# Replacing residues in a nanobody against ClpS

The starting design is a 125-residue nanobody modelled against ClpS, the ATP-dependent Clp protease adapter protein, from Actinomycetota. Every structure and binding effect here is a computed estimate, and none comes from a measurement.

Target sequence: MRKVPMLEEQVETIPAASEFASQIWATVVWNDPINLMDYVQAVFQRHFGFSQARAHELMLQVHLTGRALVSKGPKERMEADVLAMHGYGLRSTLEPVTEVGE

Starting nanobody: QVQLVESGGGSVQAGGSLRLSCVASGDTLSNYAVGWFRQAPGKEREGVAALSWSYGLTYYADSVKGRFTVSLDNAKNTVYLQMNSLKPEDTALYYCAARRPGDPASDPGGGAAYWGQGTQVTVSA

Computed backbone of the complex, before any changes:
Amino acid sequence: MRKVPMLEEQVETIPAASEFASQIWATVVWNDPINLMDYVQAVFQRHFGFSQARAHELMLQVHLTGRALVSKGPKERMEADVLAMHGYGLRSTLEPVTEVGE
Amino acid sequence: QVQLVESGGGSVQAGGSLRLSCVASGDTLSNYAVGWFRQAPGKEREGVAALSWSYGLTYYADSVKGRFTVSLDNAKNTVYLQMNSLKPEDTALYYCAARRPGDPASDPGGGAAYWGQGTQVTVSA
Repeated sequence: MRKVPMLEEQVETIPAASEFASQIWATVVWNDPINLMDYVQAVFQRHFGFSQARAHELMLQVHLTGRALVSKGPKERMEADVLAMHGYGLRSTLEPVTEVGE
Repeated sequence: QVQLVESGGGSVQAGGSLRLSCVASGDTLSNYAVGWFRQAPGKEREGVAALSWSYGLTYYADSVKGRFTVSLDNAKNTVYLQMNSLKPEDTALYYCAARRPGDPASDPGGGAAYWGQGTQVTVSA
């Protein structure tokens, strides 16, 4: 691939992403009977790099309340986290973060 | 659809060893997350060991660390639980379970889970 002297590639046609940047998404992990509590904790430590204490806390939320939000951020990053959780054998979904009303 | 059949249970004296097998049919277990569980009479089912083949993660309950080893033989489509230094407290019905990876298009919440019927392990003092 060679550089063209009269033209540099510029990505100028991409629309502004301000609307997309305003929406925060969450990766949710759900309880299910197949997954060991300590295994779930180990996945959280390995994938998200959480401390032992934080991963344990999130695992307890999954076990005791049925679900936990384990990550928040842009949709594309949360989609990747959901795919990773599925690869570890966990039940996981993506959802928007909403503060008011519905 | 995956069918799981456990075998290798039996009676053994404390300090002995057993190897449980979980043979899968209907699909290959590569990429599955696989676990061993046990349930003693009158007690809740508890997790014993887990293996995520794709990510190389193995995990053991504290009560069995150093004594039990989980492994997968892809050629035989079989998950093993090697149990050494058995104690009377290990007496239980042992189950294997497996969850295939989710496909976001068809399995948005995660892949399906499958259970075996269990094999009895009895450890006498």

Residues are numbered sequentially along each chain, without an antibody numbering scheme.

The nanobody's CDR2 lies against the target's helices: A50 meets Y39, Y59 meets D38 and Y39, and L57 sits among Y39, A42, V43 and Y88. The binder's Y55 rests on G87 and Y88, and its backbone hydrogen-bonds to R46.

In CDR3, R99 forms a salt bridge with the target's D32 and a hydrogen bond to the G89 backbone, while lying near the like-charged R91. The binder's P104 touches L83, and G109 pairs backbone to backbone with strand residue S92. The target's I34 is covered by the binder's F37, A97, R99 and W115.

Each candidate is built on the best design so far, the incumbent, and compared with it.

## Y55L

Q: What happens when Y55L puts leucine in CDR2?

A: The candidate is predicted to bind more weakly and is set aside. Tyrosine lies against the target's G87 and Y88, whereas the leucine variant cannot be placed reliably. A flat ring may cover this helical surface better than a shorter, branched side chain.

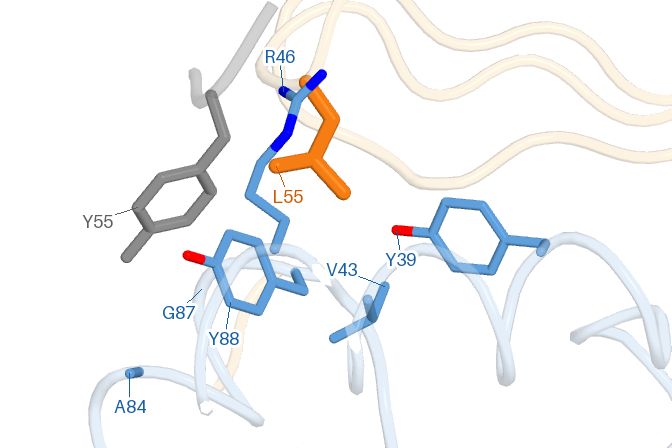
Y55L near the target's R46, G87 and Y88, with the old side chain gray, the new one orange and target residues blue. Here and below, any dashes link polar atoms that lie close in one sampled model; the discussion ignores those that don't recur across predictions.

## G102N

Q: How does G102N, in CDR3, fare?

A: Predicted binding is weaker, so glycine stays. The binder's G102 only grazes the target's H86, and the asparagine variant has no dependable pose. So little contact hardly explains the loss, though the loop may need glycine's flexibility.

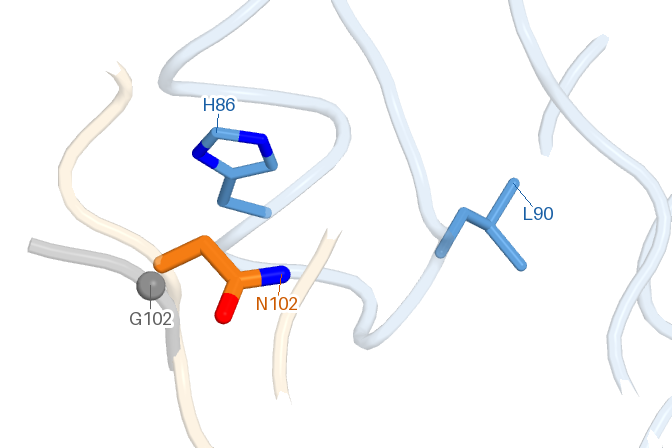
G102N beside the target's H86 and L90.

## L57F

Q: What does L57F do in CDR2?

A: Predicted binding is greatly improved, and this becomes the incumbent. Phenylalanine keeps leucine's contacts with the target's Y39, A42 and Y88, and exchanges V43 for R46. The binder's A33 and S52 also come against Y88, while A97 and R99 leave I34. An aromatic ring plausibly suits a patch lined by tyrosines and an arginine's long side chain.

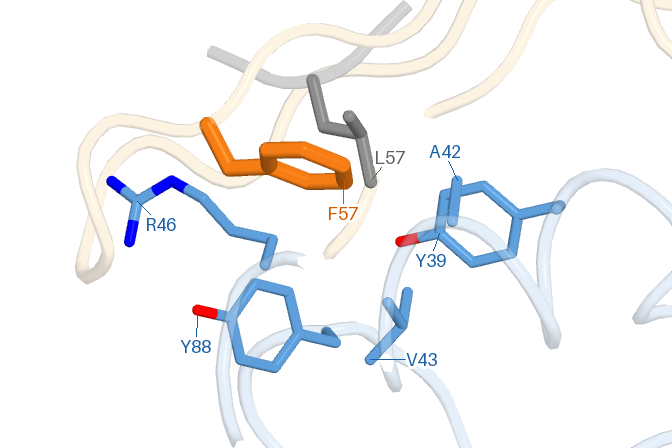
L57F among the target's Y39, A42, V43, R46 and Y88.

## G110Y

Q: What comes of G110Y in CDR3?

A: The candidate is far inferior by the score and is dropped. The backbone of G110 hydrogen-bonds to the target's H86 and R91, but with tyrosine the complex becomes uncertain. That close approach may require glycine's small size or unusual backbone angles.

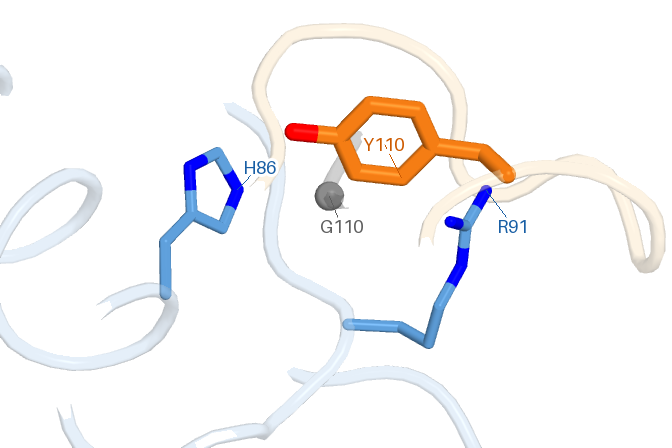
G110Y by the target's H86 and R91, with the variant laid onto the earlier pose.

## G102P

Q: How does proline fare in the replacement G102P?

A: Predicted binding is reduced, and the incumbent stands. Proline presses against the target's H86, which glycine only brushes, yet the added contact does not pay. As with asparagine, the cost may lie in restricting the loop's shape.

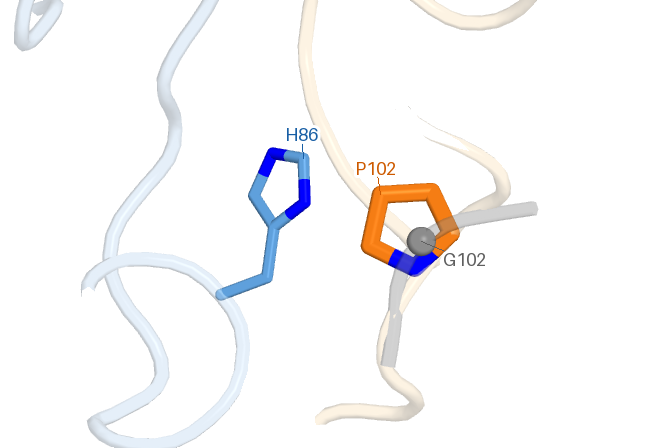
G102P next to the target's H86.

## A33S

Q: What follows from A33S in CDR1?

A: This candidate is predicted to bind more weakly and is not kept. Alanine's methyl group rests against the target's Y88, while serine hydrogen-bonds to that residue's backbone. The bond may not repay the cost of taking a hydroxyl out of water, suggesting that a small nonpolar group fits better.

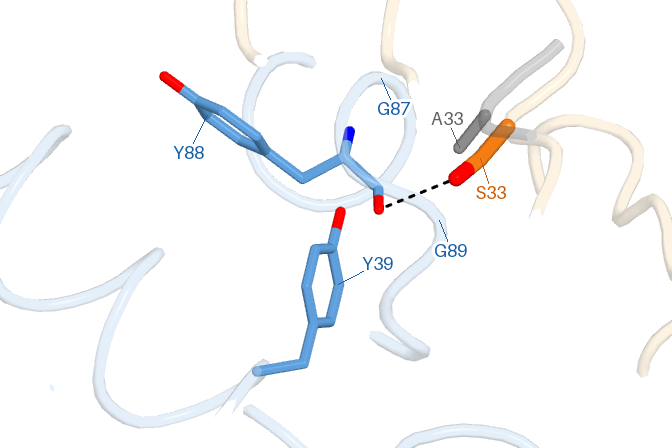
A33S near the target's Y39, G87, Y88 and G89.

## G56Y+G110S

Q: How does G56Y+G110S, spanning CDR2 and CDR3, compare?

A: Predicted binding is much weaker, and both glycines stay. The backbone bond from G56 to the target's R46 disappears, and tyrosine finds no lasting contact. S110 lacks glycine's bonds to H86 and R91 and merely skims R91. The binder's R99 regains I34, but A33 loses Y88. The blame cannot be divided, although the result agrees with a need for glycine at 110.

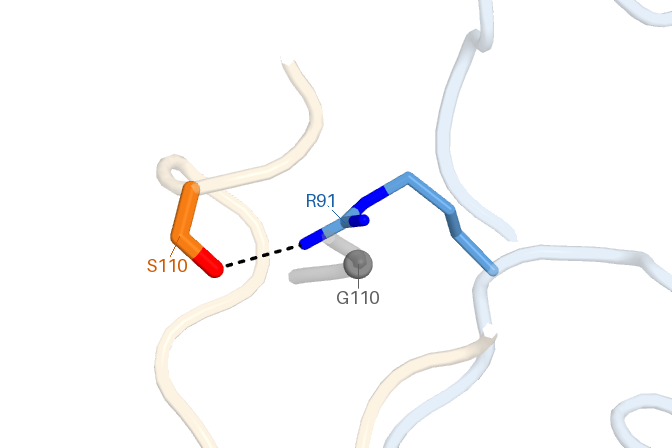
G110S by the target's R91, with the old binder laid onto the new pose.

## G109S+G110L

Q: What happens when G109S+G110L replaces neighbouring CDR3 glycines?

A: The pair is predicted to bind far more weakly and is discarded. In the incumbent, the G109 backbone bonds to the target's H86 and S92, and the G110 backbone to H86 and R91. The variant yields no trustworthy arrangement. Losing G110 could be enough to explain this, so the effect of G109S remains unknown.

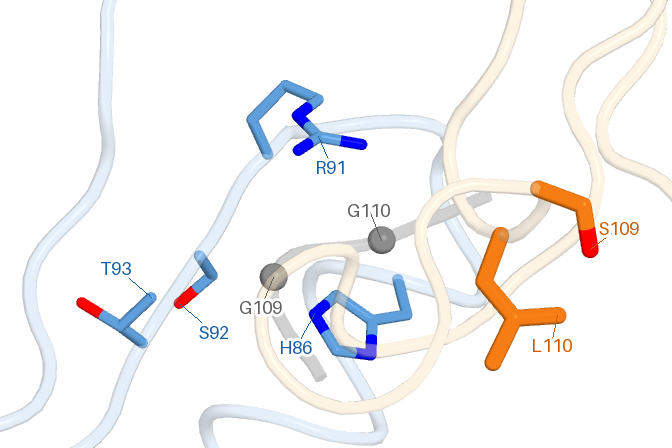
G109S+G110L near the target's H86, R91, S92 and T93, with the variant laid onto the earlier pose.

## Y59W

Q: What is the effect of Y59W in CDR2?

A: Predicted binding is stronger, and the replacement is carried forward. Tyrosine touches the target's D38, Y39 and A42, while tryptophan keeps Y39 and reaches loop residue L36 instead. Its broader ring may cover this nonpolar surface better. The binder's R99 also ceases to sit close to the target's R91, which could ease repulsion.

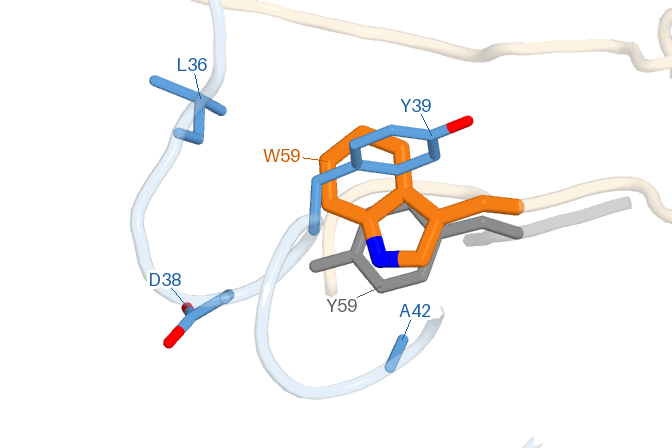
Y59W among the target's L36, D38, Y39 and A42.

## A50R+A97M

Q: How does A50R+A97M, in CDR2 and CDR3, turn out?

A: The candidate is predicted to bind much more tightly and takes over as incumbent. R50 retains alanine's contact with the target's Y39 and adds a hydrogen bond to N35. M97 lightly touches I34, where A97 has no consistent contact.

Elsewhere, the binder's G109 recovers its backbone bonds to H86 and S92. W59 leaves L36, P104 leaves E79 and V82, and R99 is again near R91. Arginine's long stem and polar tip seem suited to a tyrosine beside an asparagine, but neither replacement is tested alone, so the gain belongs to the pair.

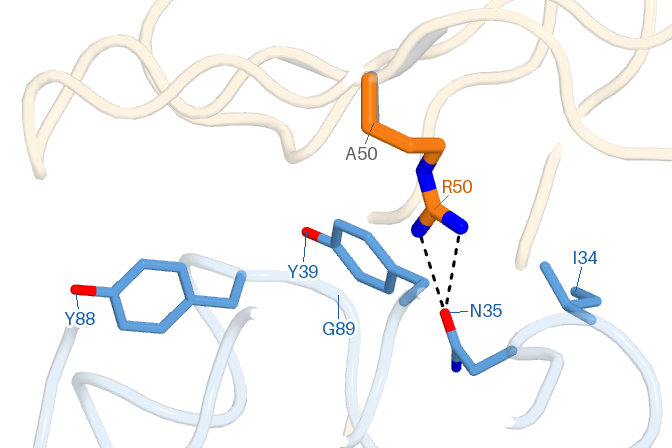
A50R near the target's I34, N35, Y39, Y88 and G89.

## R50H+S52R

Q: What does R50H+S52R do to CDR2?

A: Predicted binding is sharply reduced, and neither replacement is kept. The nanobody shifts on the target, with H50 meeting L83 and bonding to H86 in place of arginine's N35 and Y39 contacts. S52 bonds to the G87 backbone and touches Y88, whereas R52 only lies against G87. The binder's A33 loses Y88, Y55 loses A84, and G56 loses R46. Either a shorter residue at 50 or crowding at 52 could drive the shift.

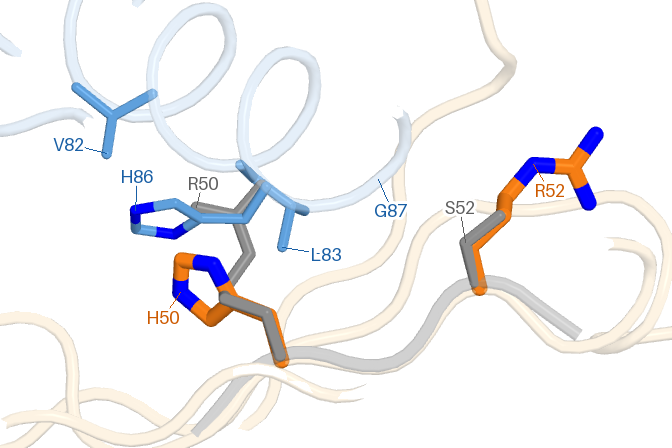
R50H+S52R by the target's V82, L83, H86 and G87, with the old binder laid onto the new pose.

## F57L+G102R

Q: How does F57L+G102R, which restores the original leucine, compare?

A: It is inferior by the score, so the incumbent remains. Leucine keeps the target's Y39, R46 and Y88 but misses A42. G102 by now has a backbone bond to H86, which arginine reduces to a faint touch. The binder's P101 gains contact with H86, but P108 and G109 lose their bonds to it, and Y55 loses its bond to R46. Earlier candidates suggest that both replacements could contribute.

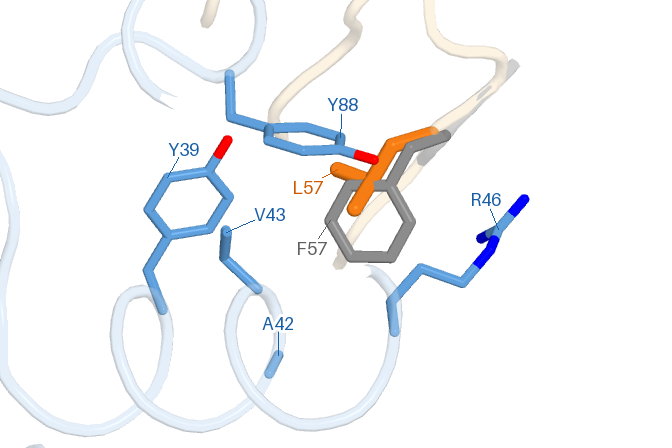
F57L among the target's Y39, A42, V43, R46 and Y88.

## R50L+R99N

Q: What happens when R50L+R99N removes two arginines?

A: Predicted binding is far weaker, and both arginines stay. Leucine still touches the target's Y39 but cannot bond to N35. N99 keeps the bond to the G89 backbone and avoids the charge clash with R91, but gives up the D32 salt bridge.

The binder's P108 and G109 lose their backbone bonds, while F37 gains L36 and P101 gains G89 and L90. The new nonpolar contacts apparently cannot make up for the polar ones, though each arginine's share is unresolved.

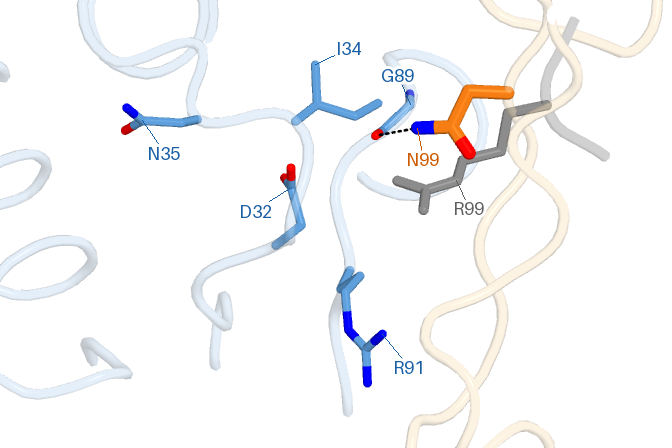
R99N near the target's D32, I34, N35, G89 and R91.

## A33I

Q: How does isoleucine fare in the replacement A33I?

A: The candidate is predicted to bind more weakly, and alanine is retained. Isoleucine extends the contact from the target's Y88 to G87 and G89. The binder's R50 and Y55 gain bonds to the backbones of I34 and L83 respectively, and P101 reaches H86. However, F37 loses I34, S52 loses Y88, and G56 loses R46. The extra bulk may unsettle the neighbouring contacts.

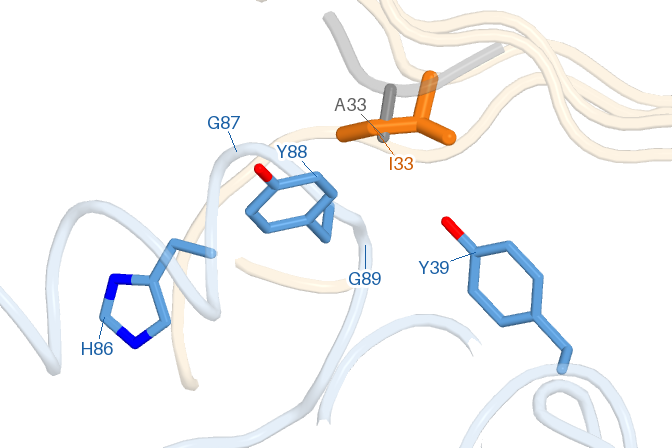
A33I beside the target's Y39, H86, G87, Y88 and G89.

## A33L

Q: And what does leucine do in A33L?

A: Predicted binding is greatly reduced, so alanine stays again. Leucine touches the target's G89 as well as Y88, and the binder's P108 reaches T93. The backbone bonds from G56 to R46 and from P108 to H86 are lost, as is R99's packing against G89. With serine and isoleucine, this suggests a spot that prefers something both small and nonpolar.

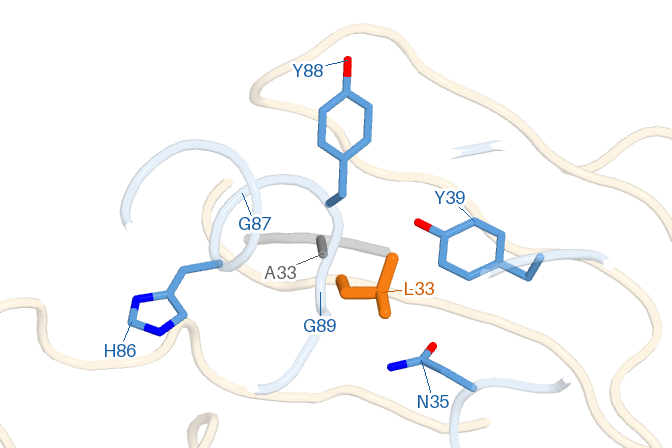
A33L near the target's N35, Y39, G87, Y88 and G89.

## R50Q+G111W

Q: What comes of R50Q+G111W, in CDR2 and CDR3?

A: The pair is inferior by the score and is not adopted. Glutamine keeps the target's Y39 but lacks arginine's bond to N35. Where G111 has no steady partner, tryptophan bonds to H86 and lies along R91, S92 and T93. The binder's P101 also meets H86, yet P108 and G109 lose their backbone bonds. Those bonds also vanish with R50L+R99N, so the tryptophan is not necessarily responsible.

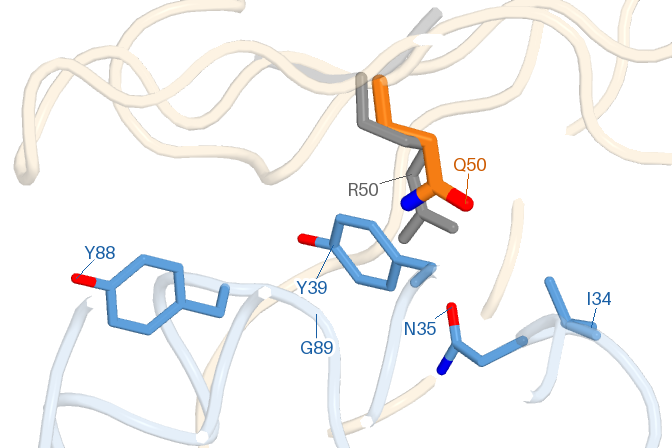
R50Q near the target's I34, N35, Y39, Y88 and G89.

## G109Y

Q: What does G109Y do in CDR3?

A: Predicted binding is essentially unchanged, and the incumbent is kept. Tyrosine preserves glycine's backbone bonds to the target's H86 and S92 and adds contact with W30, R91 and T93. This position evidently has room for a ring, though the contacts do not explain why it brings no gain.

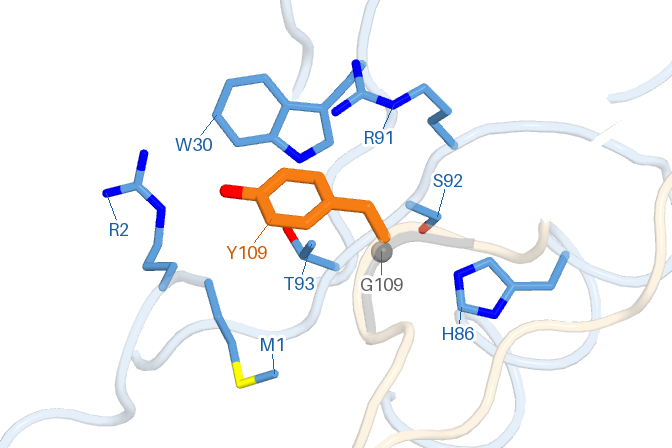
G109Y among the target's W30, H86, R91, S92 and T93.

## The final design

The best design carries A50R+L57F+Y59W+A97M. It is predicted to bind much more tightly than the starting nanobody, and its interface is modelled with confidence.

Final nanobody: QVQLVESGGGSVQAGGSLRLSCVASGDTLSNYAVGWFRQAPGKEREGVARLSWSYGFTWYADSVKGRFTVSLDNAKNTVYLQMNSLKPEDTALYYCMARRPGDPASDPGGGAAYWGQGTQVTVSA

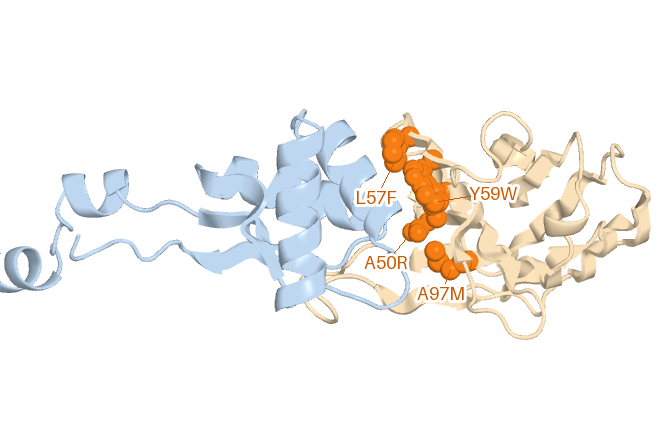
The whole final complex, with the target pale blue, the binder pale orange and side chains that differ from the start as orange spheres.

## What this target wants from a binder

The predictions favor aromatic CDR2 side chains against the target's helices: Y55 at A84, G87 and Y88, F57 among Y39, A42, R46 and Y88, and W59 at D38 and Y39. Phenylalanine at 57 gives the clearest gain from a single replacement. The binder's F37 and W115 provide nonpolar cover for I34.

They also favor long, polar side chains reaching the target's loop, with R50 bonding to N35 and R99 pairing with D32. The evidence for these arginines, as for M97, comes only from paired replacements.

Elsewhere the predictions favor staying small: alanine at 33 against the target's Y88, and glycine at 102 and 110, where CDR3 approaches H86 and R91. S52 and G56 also look worth keeping, though neither is replaced alone. Position 109 accepts glycine or tyrosine, with its backbone bonds to H86 and S92 intact.

The changes to avoid are leucine at 55 or 57, bulk or polarity at 33, and side chains at 102 or 110. Added contacts are generally a poor trade in these models when they cost the binder its backbone hydrogen bonds to R46, H86 or S92.